# Pairing strands with CcmA: a minibinder, round by round

The target is CcmA, a Bacteroidota protein annotated as an integral membrane protein involved in cell shape determination: MFGSKNEKTTGNNAAPSANSSNSIVDGTHIKGDIVASNDIRIDGTLIGKLDCKGRVILGAQGKIEGDITCINAIIEGTFTGNLDVKELLTVKETGVVNGDIRCDKLFIQTGAVFNTTCTMGGQKLKPLVNKEPSQKVNN

The starting design is an 84-residue minibinder: SNPYYHNEVIFPPAGGKGKAQKAKLPKGAKLTQLHADKDTHIYTFKLEKNGKTYSLEKYIENHSAKEAKKAFEELIEMMEKDEQ

The two are predicted to dock like this:
Amino acid sequence: MFGSKNEKTTGNNAAPSANSSNSIVDGTHIKGDIVASNDIRIDGTLIGKLDCKGRVILGAQGKIEGDITCINAIIEGTFTGNLDVKELLTVKETGVVNGDIRCDKLFIQTGAVFNTTCTMGGQKLKPLVNKEPSQKVNN
Amino acid sequence: SNPYYHNEVIFPPAGGKGKAQKAKLPKGAKLTQLHADKDTHIYTFKLEKNGKTYSLEKYIENHSAKEAKKAFEELIEMMEKDEQ
Repeated sequence: MFGSKNEKTTGNNAAPSANSSNSIVDGTHIKGDIVASNDIRIDGTLIGKLDCKGRVILGAQGKIEGDITCINAIIEGTFTGNLDVKELLTVKETGVVNGDIRCDKLFIQTGAVFNTTCTMGGQKLKPLVNKEPSQKVNN
Repeated sequence: SNPYYHNEVIFPPAGGKGKAQKAKLPKGAKLTQLHADKDTHIYTFKLEKNGKTYSLEKYIENHSAKEAKKAFEELIEMMEKDEQ
């Protein structure tokens, strides 16, 4: 006897619709380059380059070493390398970001670690750094 | 200078109560370290400008976003005074 069976289809009228994103699960290791047109979540390990035309989410177990270019990033795991985020970089409580980082806005949660080694060439930066742009010299 | 580096740093409200606090980086300055230790409550901030590094450690008992912003702005003020 046995049955078998039958697994009823639990029909779910919804496919995972909301614009699926790409996902790399914990335990996957990639050495190489990823080019993504949609959002991507990384919970595994990437050594190489990630060029994403959307949002990158690096999960708490995820690790990336190399270069990331994207529009928005949420970092819960560990990144080391060059990170170029066009808009918002969010470093969550467990996130660690090291290297050369560029972004428009940086959101930092308690617990997060943000370390960068950028030493930009001098400009004629006037004392405005001074009293804080309470002075008028704006960029 | 790189325009991407003198924008905003946003500190979340502690425990969801209150309002996020925002602080602007001065032109030409770059945030090179920010760590808020959950266990010791010690916040470490480092800025770099014109080849010089400025740092501040501050104990912030309740992880207050207002106190974190205030500490960060204190570091900016120290840097600006050093430049005059």

The site is a stretch of target strands and loops running roughly from R102 to T116. The binder's first strand pairs with target L106 and I108 through backbone hydrogen bonds, while its third strand runs along target G111 to T116. Just beyond that third strand, binder K38 forms a salt bridge with target E93.

Structures and binding outcomes here all come from prediction, not measurement. Each round makes replacements in the best design so far, called the baseline, and is judged against it. Every target residue named is numbered above 90, so lower numbers always belong to the binder.

## Around the target's T110 loop

Round 1 tries P26→M and K38→R. Once they are made, the predicted interaction with the target is undermined. In the baseline, P26 is a loop residue with no lasting target contact, while K38 lies against target T110 and G111 and pairs with E93. Arginine keeps the charge but has a broader tip, and removing proline loosens a loop. Either could matter, and the variant cannot be placed reliably enough to tell.

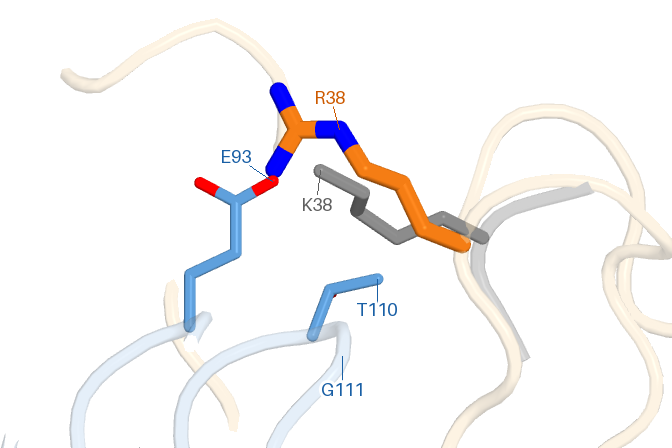
K38→R overlaid on the baseline pose near target E93, T110 and G111, with the old side chain gray, the new one orange and target residues blue. Dashes in these pictures mark polar contacts in a single prediction; the text goes by what most predictions agree on, which may be fewer bonds.

Round 2 pairs K27→R with H63→Y. This variant shows reduced binding in the prediction. Both sit in binder loops, K27 without a steady partner and H63 resting on target T110. The longer tyrosine might crowd that spot, but with no trustworthy pose this remains a guess.

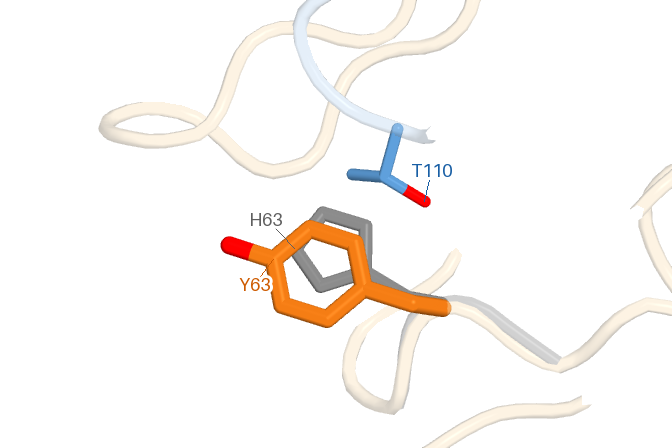
H63→Y overlaid on the baseline pose beside target T110.

## The two pairing strands

Round 3's I10→L and E80→P are likely a setback for predicted binding. I10 holds the first strand to target L106 and I108 through its backbone and leans on F107, while E80 is a helix residue with no regular target contact. Leucine favors strands less than isoleucine does, and proline disrupts helices, so both are plausible causes. The model settles on no clear pose.

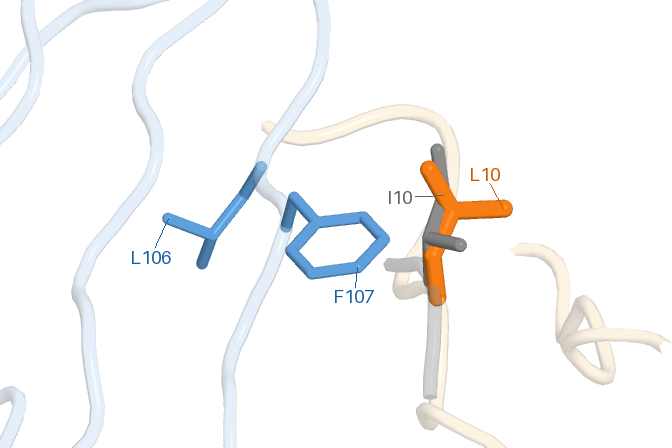
I10→L overlaid on the baseline pose near target L106 and F107.

A quick pass on round 4, N7→M with E80→D: the pair seems binding-neutral in the model. Loop residue N7 gives up its hydrogen bond to target D104, and methionine nestles against C103 and L106 instead. D80 stays off the target. The binder shifts, and its K30 leaves target T116. New nonpolar contact may roughly offset these losses, and the starting design remains the baseline.

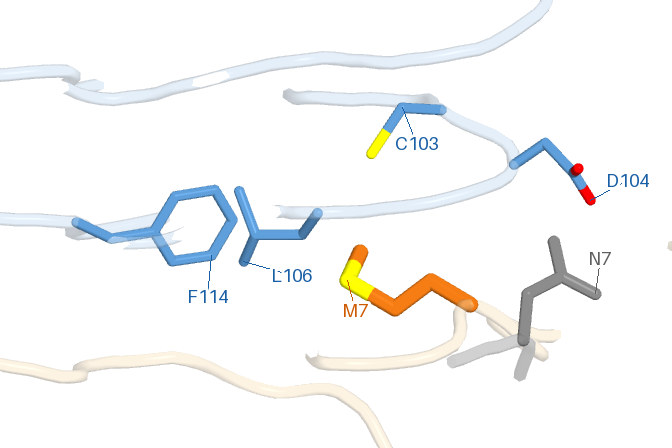
N7→M near target C103, D104, L106 and F114, with the old binder overlaid on the new pose.

Round 5 brings T32→N and Q33→H to the third strand. With them in place, predicted binding is far stronger than the baseline's. N32 keeps the backbone pairing with target T116 and adds a further hydrogen bond to it. H33 keeps glutamine's bond to target N115 and also reaches the backbone of F114.

As the pose adjusts, binder H35 gains contact with target G111 and a hydrogen bond to the A112 backbone, while binder P12 slips off I108 and Q109. Polar side chains seem well suited to this row of backbone groups and polar neighbors, though neither replacement can claim the gain alone. Both carry forward into the new baseline.

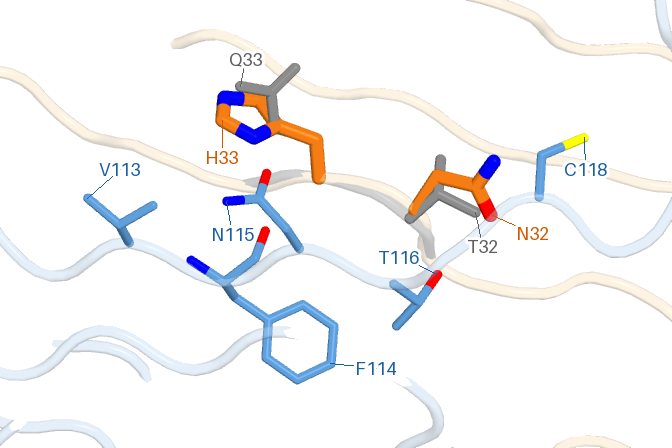
T32→N and Q33→H along target V113, F114, N115, T116 and C118, with the old binder overlaid on the new pose.

Round 6 tests E8→D and L25→F. Once these are made, the modelled interaction weakens. In the first strand, E8 pairs with the backbone of target D104 and L106 and lies against K105. The shorter aspartate keeps the pairing but loses K105, which may be the cost. Loop position 25 has no steady contact either way, and binder P12's return to I108 and Q109 does not rescue the design.

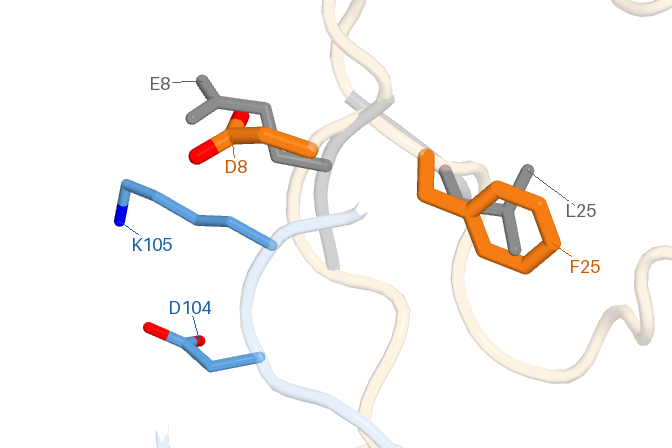
The E8→D and L25→F variant, with target D104 and K105 drawn.

Round 7 combines E8→D with K38→R, and the variant shows greatly reduced binding in the model. This time D8 keeps both the backbone pairing and the K105 contact. R38 still forms the salt bridge with target E93 and touches T110, but loses G111 as the pose moves. Lysine's slimmer tip may fit this loop better, although so small a contact change does not fully explain so large a drop.

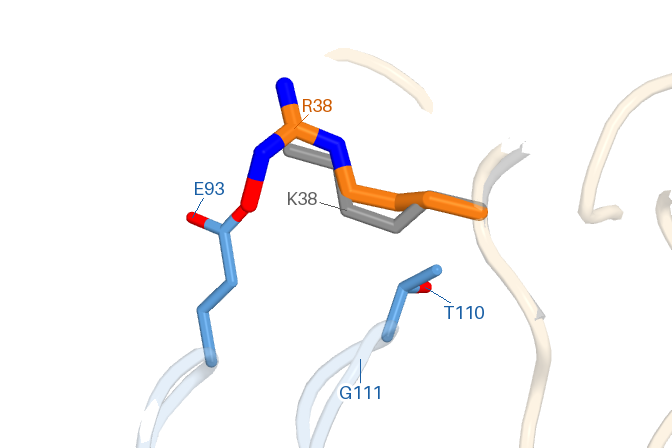
K38→R beside target E93, T110 and G111, with the old binder overlaid on the new pose.

## The target's tail and the binder's third strand

Round 8's K52→Y and M78→V are expected to be a setback. K52, in the fifth strand, only grazes target G122 and Q123, whereas tyrosine rests on K126. In the helix, V78 finds target V129, where methionine had no steady partner. The binder shifts, with P12 regaining I108 and Q109 but K38 losing T110 and G111. Contacts with the target's tail may be a poor trade for that loop.

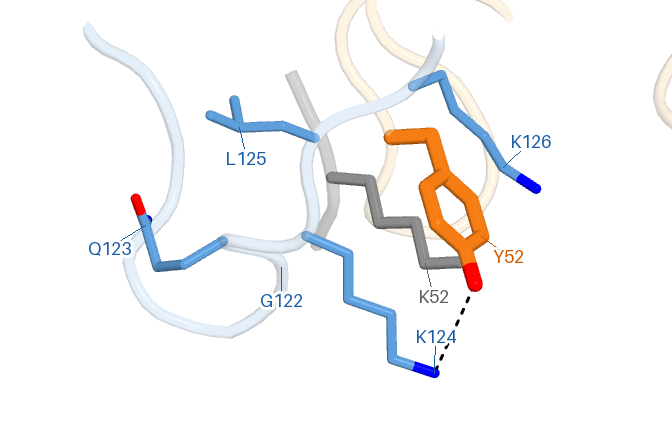
K52→Y beside target residues G122 through K126.

A quick pass on round 9, L31→T with Y59→F: the pair seems to hurt predicted binding. T31 keeps leucine's contact with target F114 and its backbone bond to T116, but offers the aromatic ring less nonpolar surface, a possible cause. F59, in the fifth strand, loses tyrosine's faint touch on target S134. Binder K30 also leaves T116, while new contacts from P12 and L34 fail to compensate.

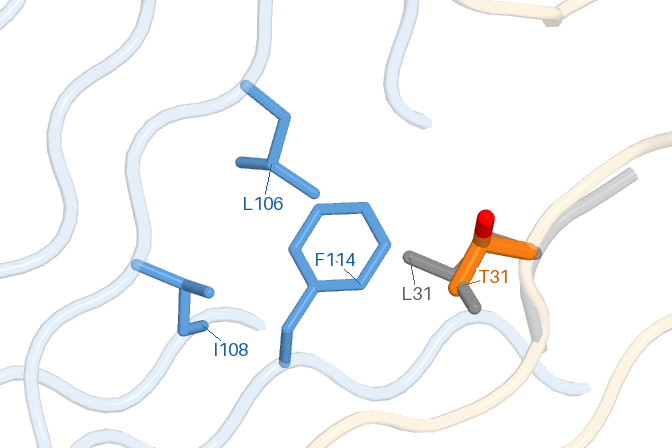
L31→T among target L106, I108 and F114.

Round 10 makes K30→T and K38→Y. With these in place, computed binding is far weaker than the baseline's. K30 had rested on target T116 and hydrogen-bonded to the T117 backbone, and K38 had supplied the charge opposite E93. Threonine lacks lysine's reach and tyrosine lacks its charge, so the third strand may lose support at both ends. No dependable pose emerges to confirm this.

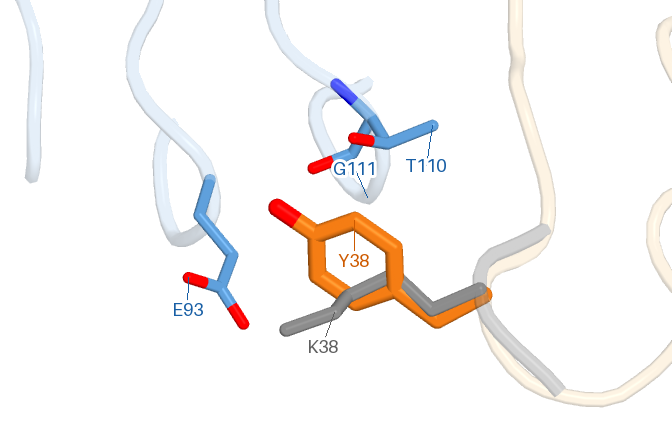
K38→Y overlaid on the baseline pose near target E93, T110 and G111.

Round 11 introduces A36→S and S55→A. Once they are made, the predicted interaction suffers. At the end of the third strand, S36 rests on target T110 and pairs with G111 just as alanine does. In the fifth strand, A55 gives up a marginal contact with target L125, and binder P12 picks up I108 as the pose moves. These contacts leave the decline unexplained.

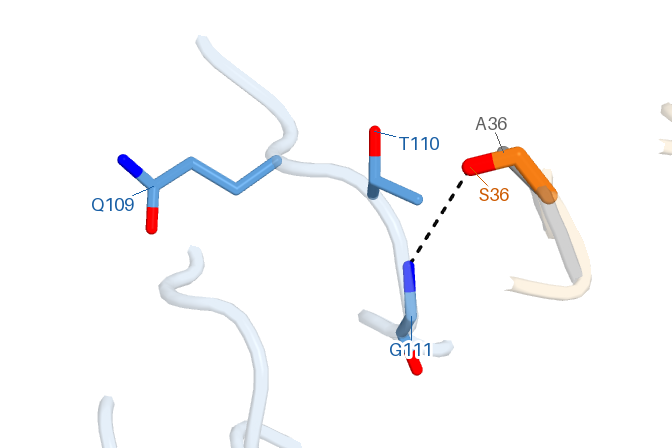
A36→S near target Q109, T110 and G111, with the old binder overlaid on the new pose.

Round 12 tries L31→I and K52→N, and this variant shows improved binding in the prediction. I31 preserves the contact with target F114 and the backbone bond to T116, while N52 drops lysine's light touch on the tail. In the shifted pose, binder F11 meets target I108 and P12 meets Q109, although I10 loses K105 and H33 loses its bond to the F114 backbone.

Isoleucine is branched near the backbone, like round 9's threonine, but stays as nonpolar as leucine. That could suit a strand position beside F114, though N52 may contribute too. Both replacements join the baseline.

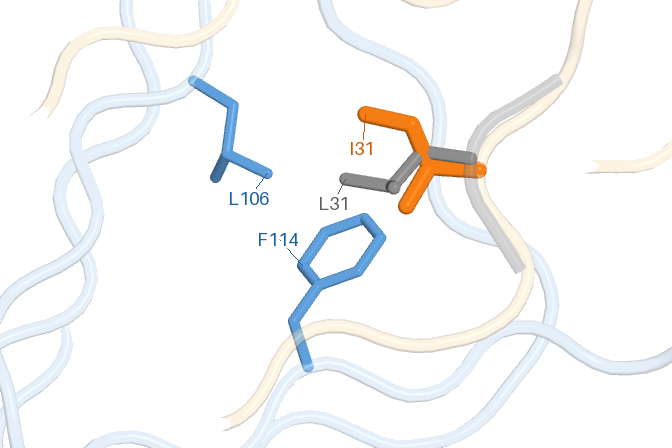
L31→I near target L106 and F114, with the old binder overlaid on the new pose.

## The binder's opening loop and first strand

Round 13's H6→N and L25→F are likely a major setback for modelled binding. Loop residue H6 bonds to the backbone of target I101, pairs with C103 and lies against F114. Asparagine merely brushes C103 and D104, which suggests the ring matters. F25 again finds no steady partner. The displaced binder also loses F11's contact with I108 and K30's with T116 and T117, and its K22 approaches the like-charged target K105.

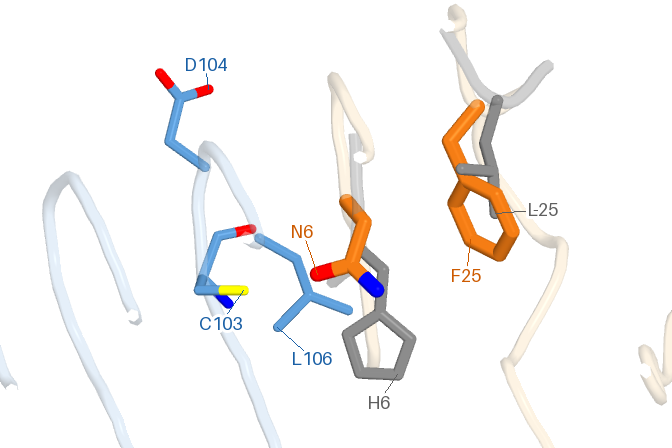
The H6→N and L25→F variant near target C103, D104 and L106, with the old binder overlaid on the new pose.

A quick pass on round 14, E8→D with L47→I: the model suggests the pair hurts binding. D8 retains the backbone pairing and even forms a salt bridge with target K105, where glutamate simply lies alongside. Position 47, in the fourth strand, stays off the target. The contacts do not account for the loss, though aspartate's poor fit to strand geometry might.

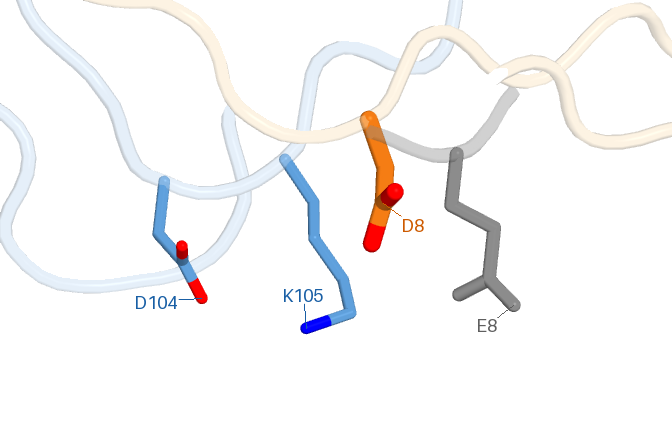
E8→D beside target D104 and K105.

Round 15 makes N7→Y and Y59→M. With them in place, predicted binding falls far below the baseline's. Y7 keeps the backbone pairing with target D104 but loses asparagine's additional hydrogen bond and close fit there. M59 loses a glancing contact with target V137, and binder I10 regains K105. Since round 4's methionine found other contacts, the trouble may be that tyrosine offers nothing in exchange. Y59→M could also be responsible.

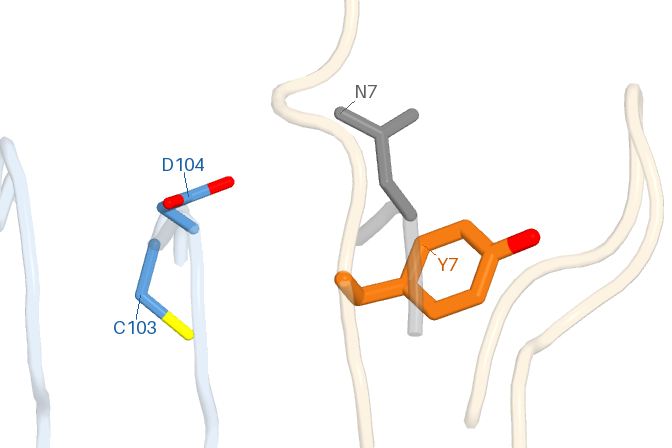
N7→Y next to target C103 and D104.

Round 16 tests F11→I and S55→M. Once these are made, the computed interaction is severely undermined. In the baseline, first-strand F11 rests on target I108, and S55 only skims K131 and P133 in the tail. Isoleucine may not reach as far as the ring, or methionine may be too bulky, but the variant's position is too uncertain to say.

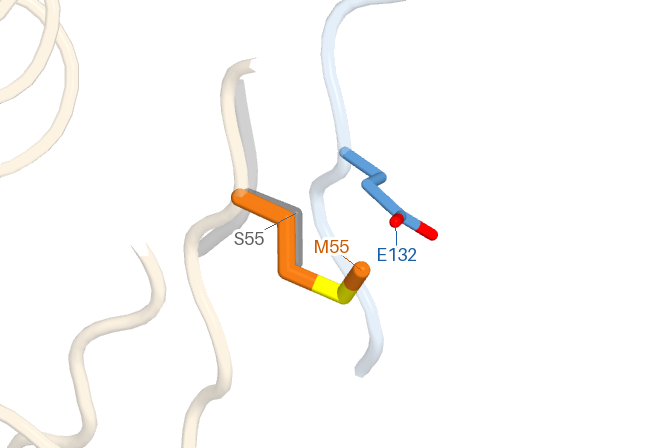
S55→M overlaid on the baseline pose near target E132.

Round 17 pairs H6→N with Y54→L, and the variant shows sharply reduced predicted binding. N6 again loses histidine's contacts with target I101, C103 and F114, keeping just a trace of contact with D104. L54, in the fifth strand, now grazes target L125. The pose moves, with binder K30 losing its bond to T117 and I10 regaining K105. Similar damage alongside different partner replacements points to H6→N as the likely cause.

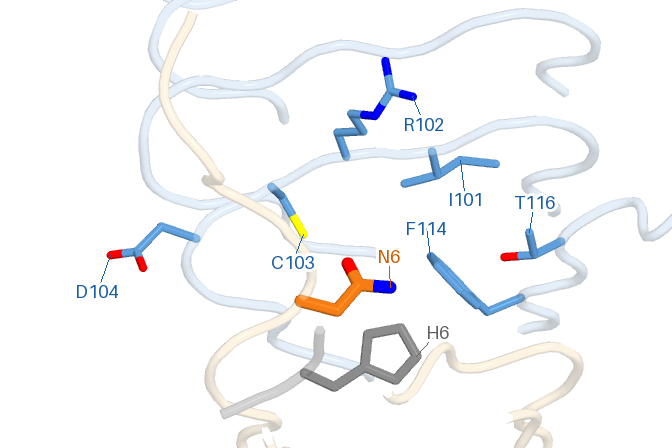
H6→N among target I101, R102, C103, D104, F114 and T116.

Round 18's E8→D and Y43→W are predicted to be a large setback. D8 again keeps its pairing and forms a salt bridge with target K105, and fourth-strand W43 just grazes T110, as tyrosine does. The losses lie elsewhere: in the shifted pose, binder H6 leaves I101 and F114, and F11 leaves I108. The larger ring, the shorter acid or both may disturb how the binder sits.

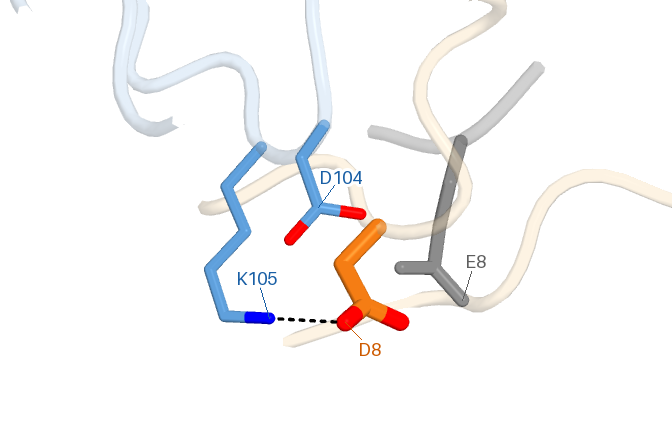
E8→D with target D104 and K105.

## What CcmA asks of a binder

The best design overall comes from round 12. It carries L31→I, T32→N, Q33→H and K52→N, and is predicted with a confident interface to bind far better than the start: SNPYYHNEVIFPPAGGKGKAQKAKLPKGAKINHLHADKDTHIYTFKLEKNGNTYSLEKYIENHSAKEAKKAFEELIEMMEKDEQ

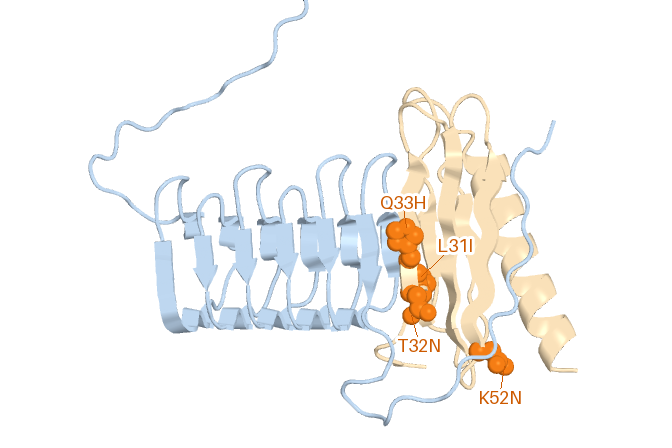
The final complex, with the target pale blue, the binder pale orange and side chains that differ from the start shown as orange spheres.

The predictions favor a binder that pairs backbone to backbone along two stretches of target: positions 6 to 10 against C103 to I108, and positions 31 to 36 against G111 to T116. On the first stretch, they favor histidine at 6 to reach I101 and F114, asparagine at 7 for D104, glutamate at 8, and nonpolar I10 and F11 against F107 and I108.

On the second, they favor nonpolar I31 and L34 beside F114 and I108, with hydrogen-bonding N32, H33 and H35 facing T116, N115 and A112. Lysines flank this strand, K30 at T116 and T117 and K38 at E93.

The predictions argue against asparagine at 6, arginine or tyrosine at 38, and aspartate at 8, which is predicted to weaken binding in every combination tried, even with a new salt bridge. Extra contact with the target's tail brings no predicted benefit in the variants that gain it. Because replacements always come in pairs, these preferences are inferences, and the firmest are those that recur across rounds.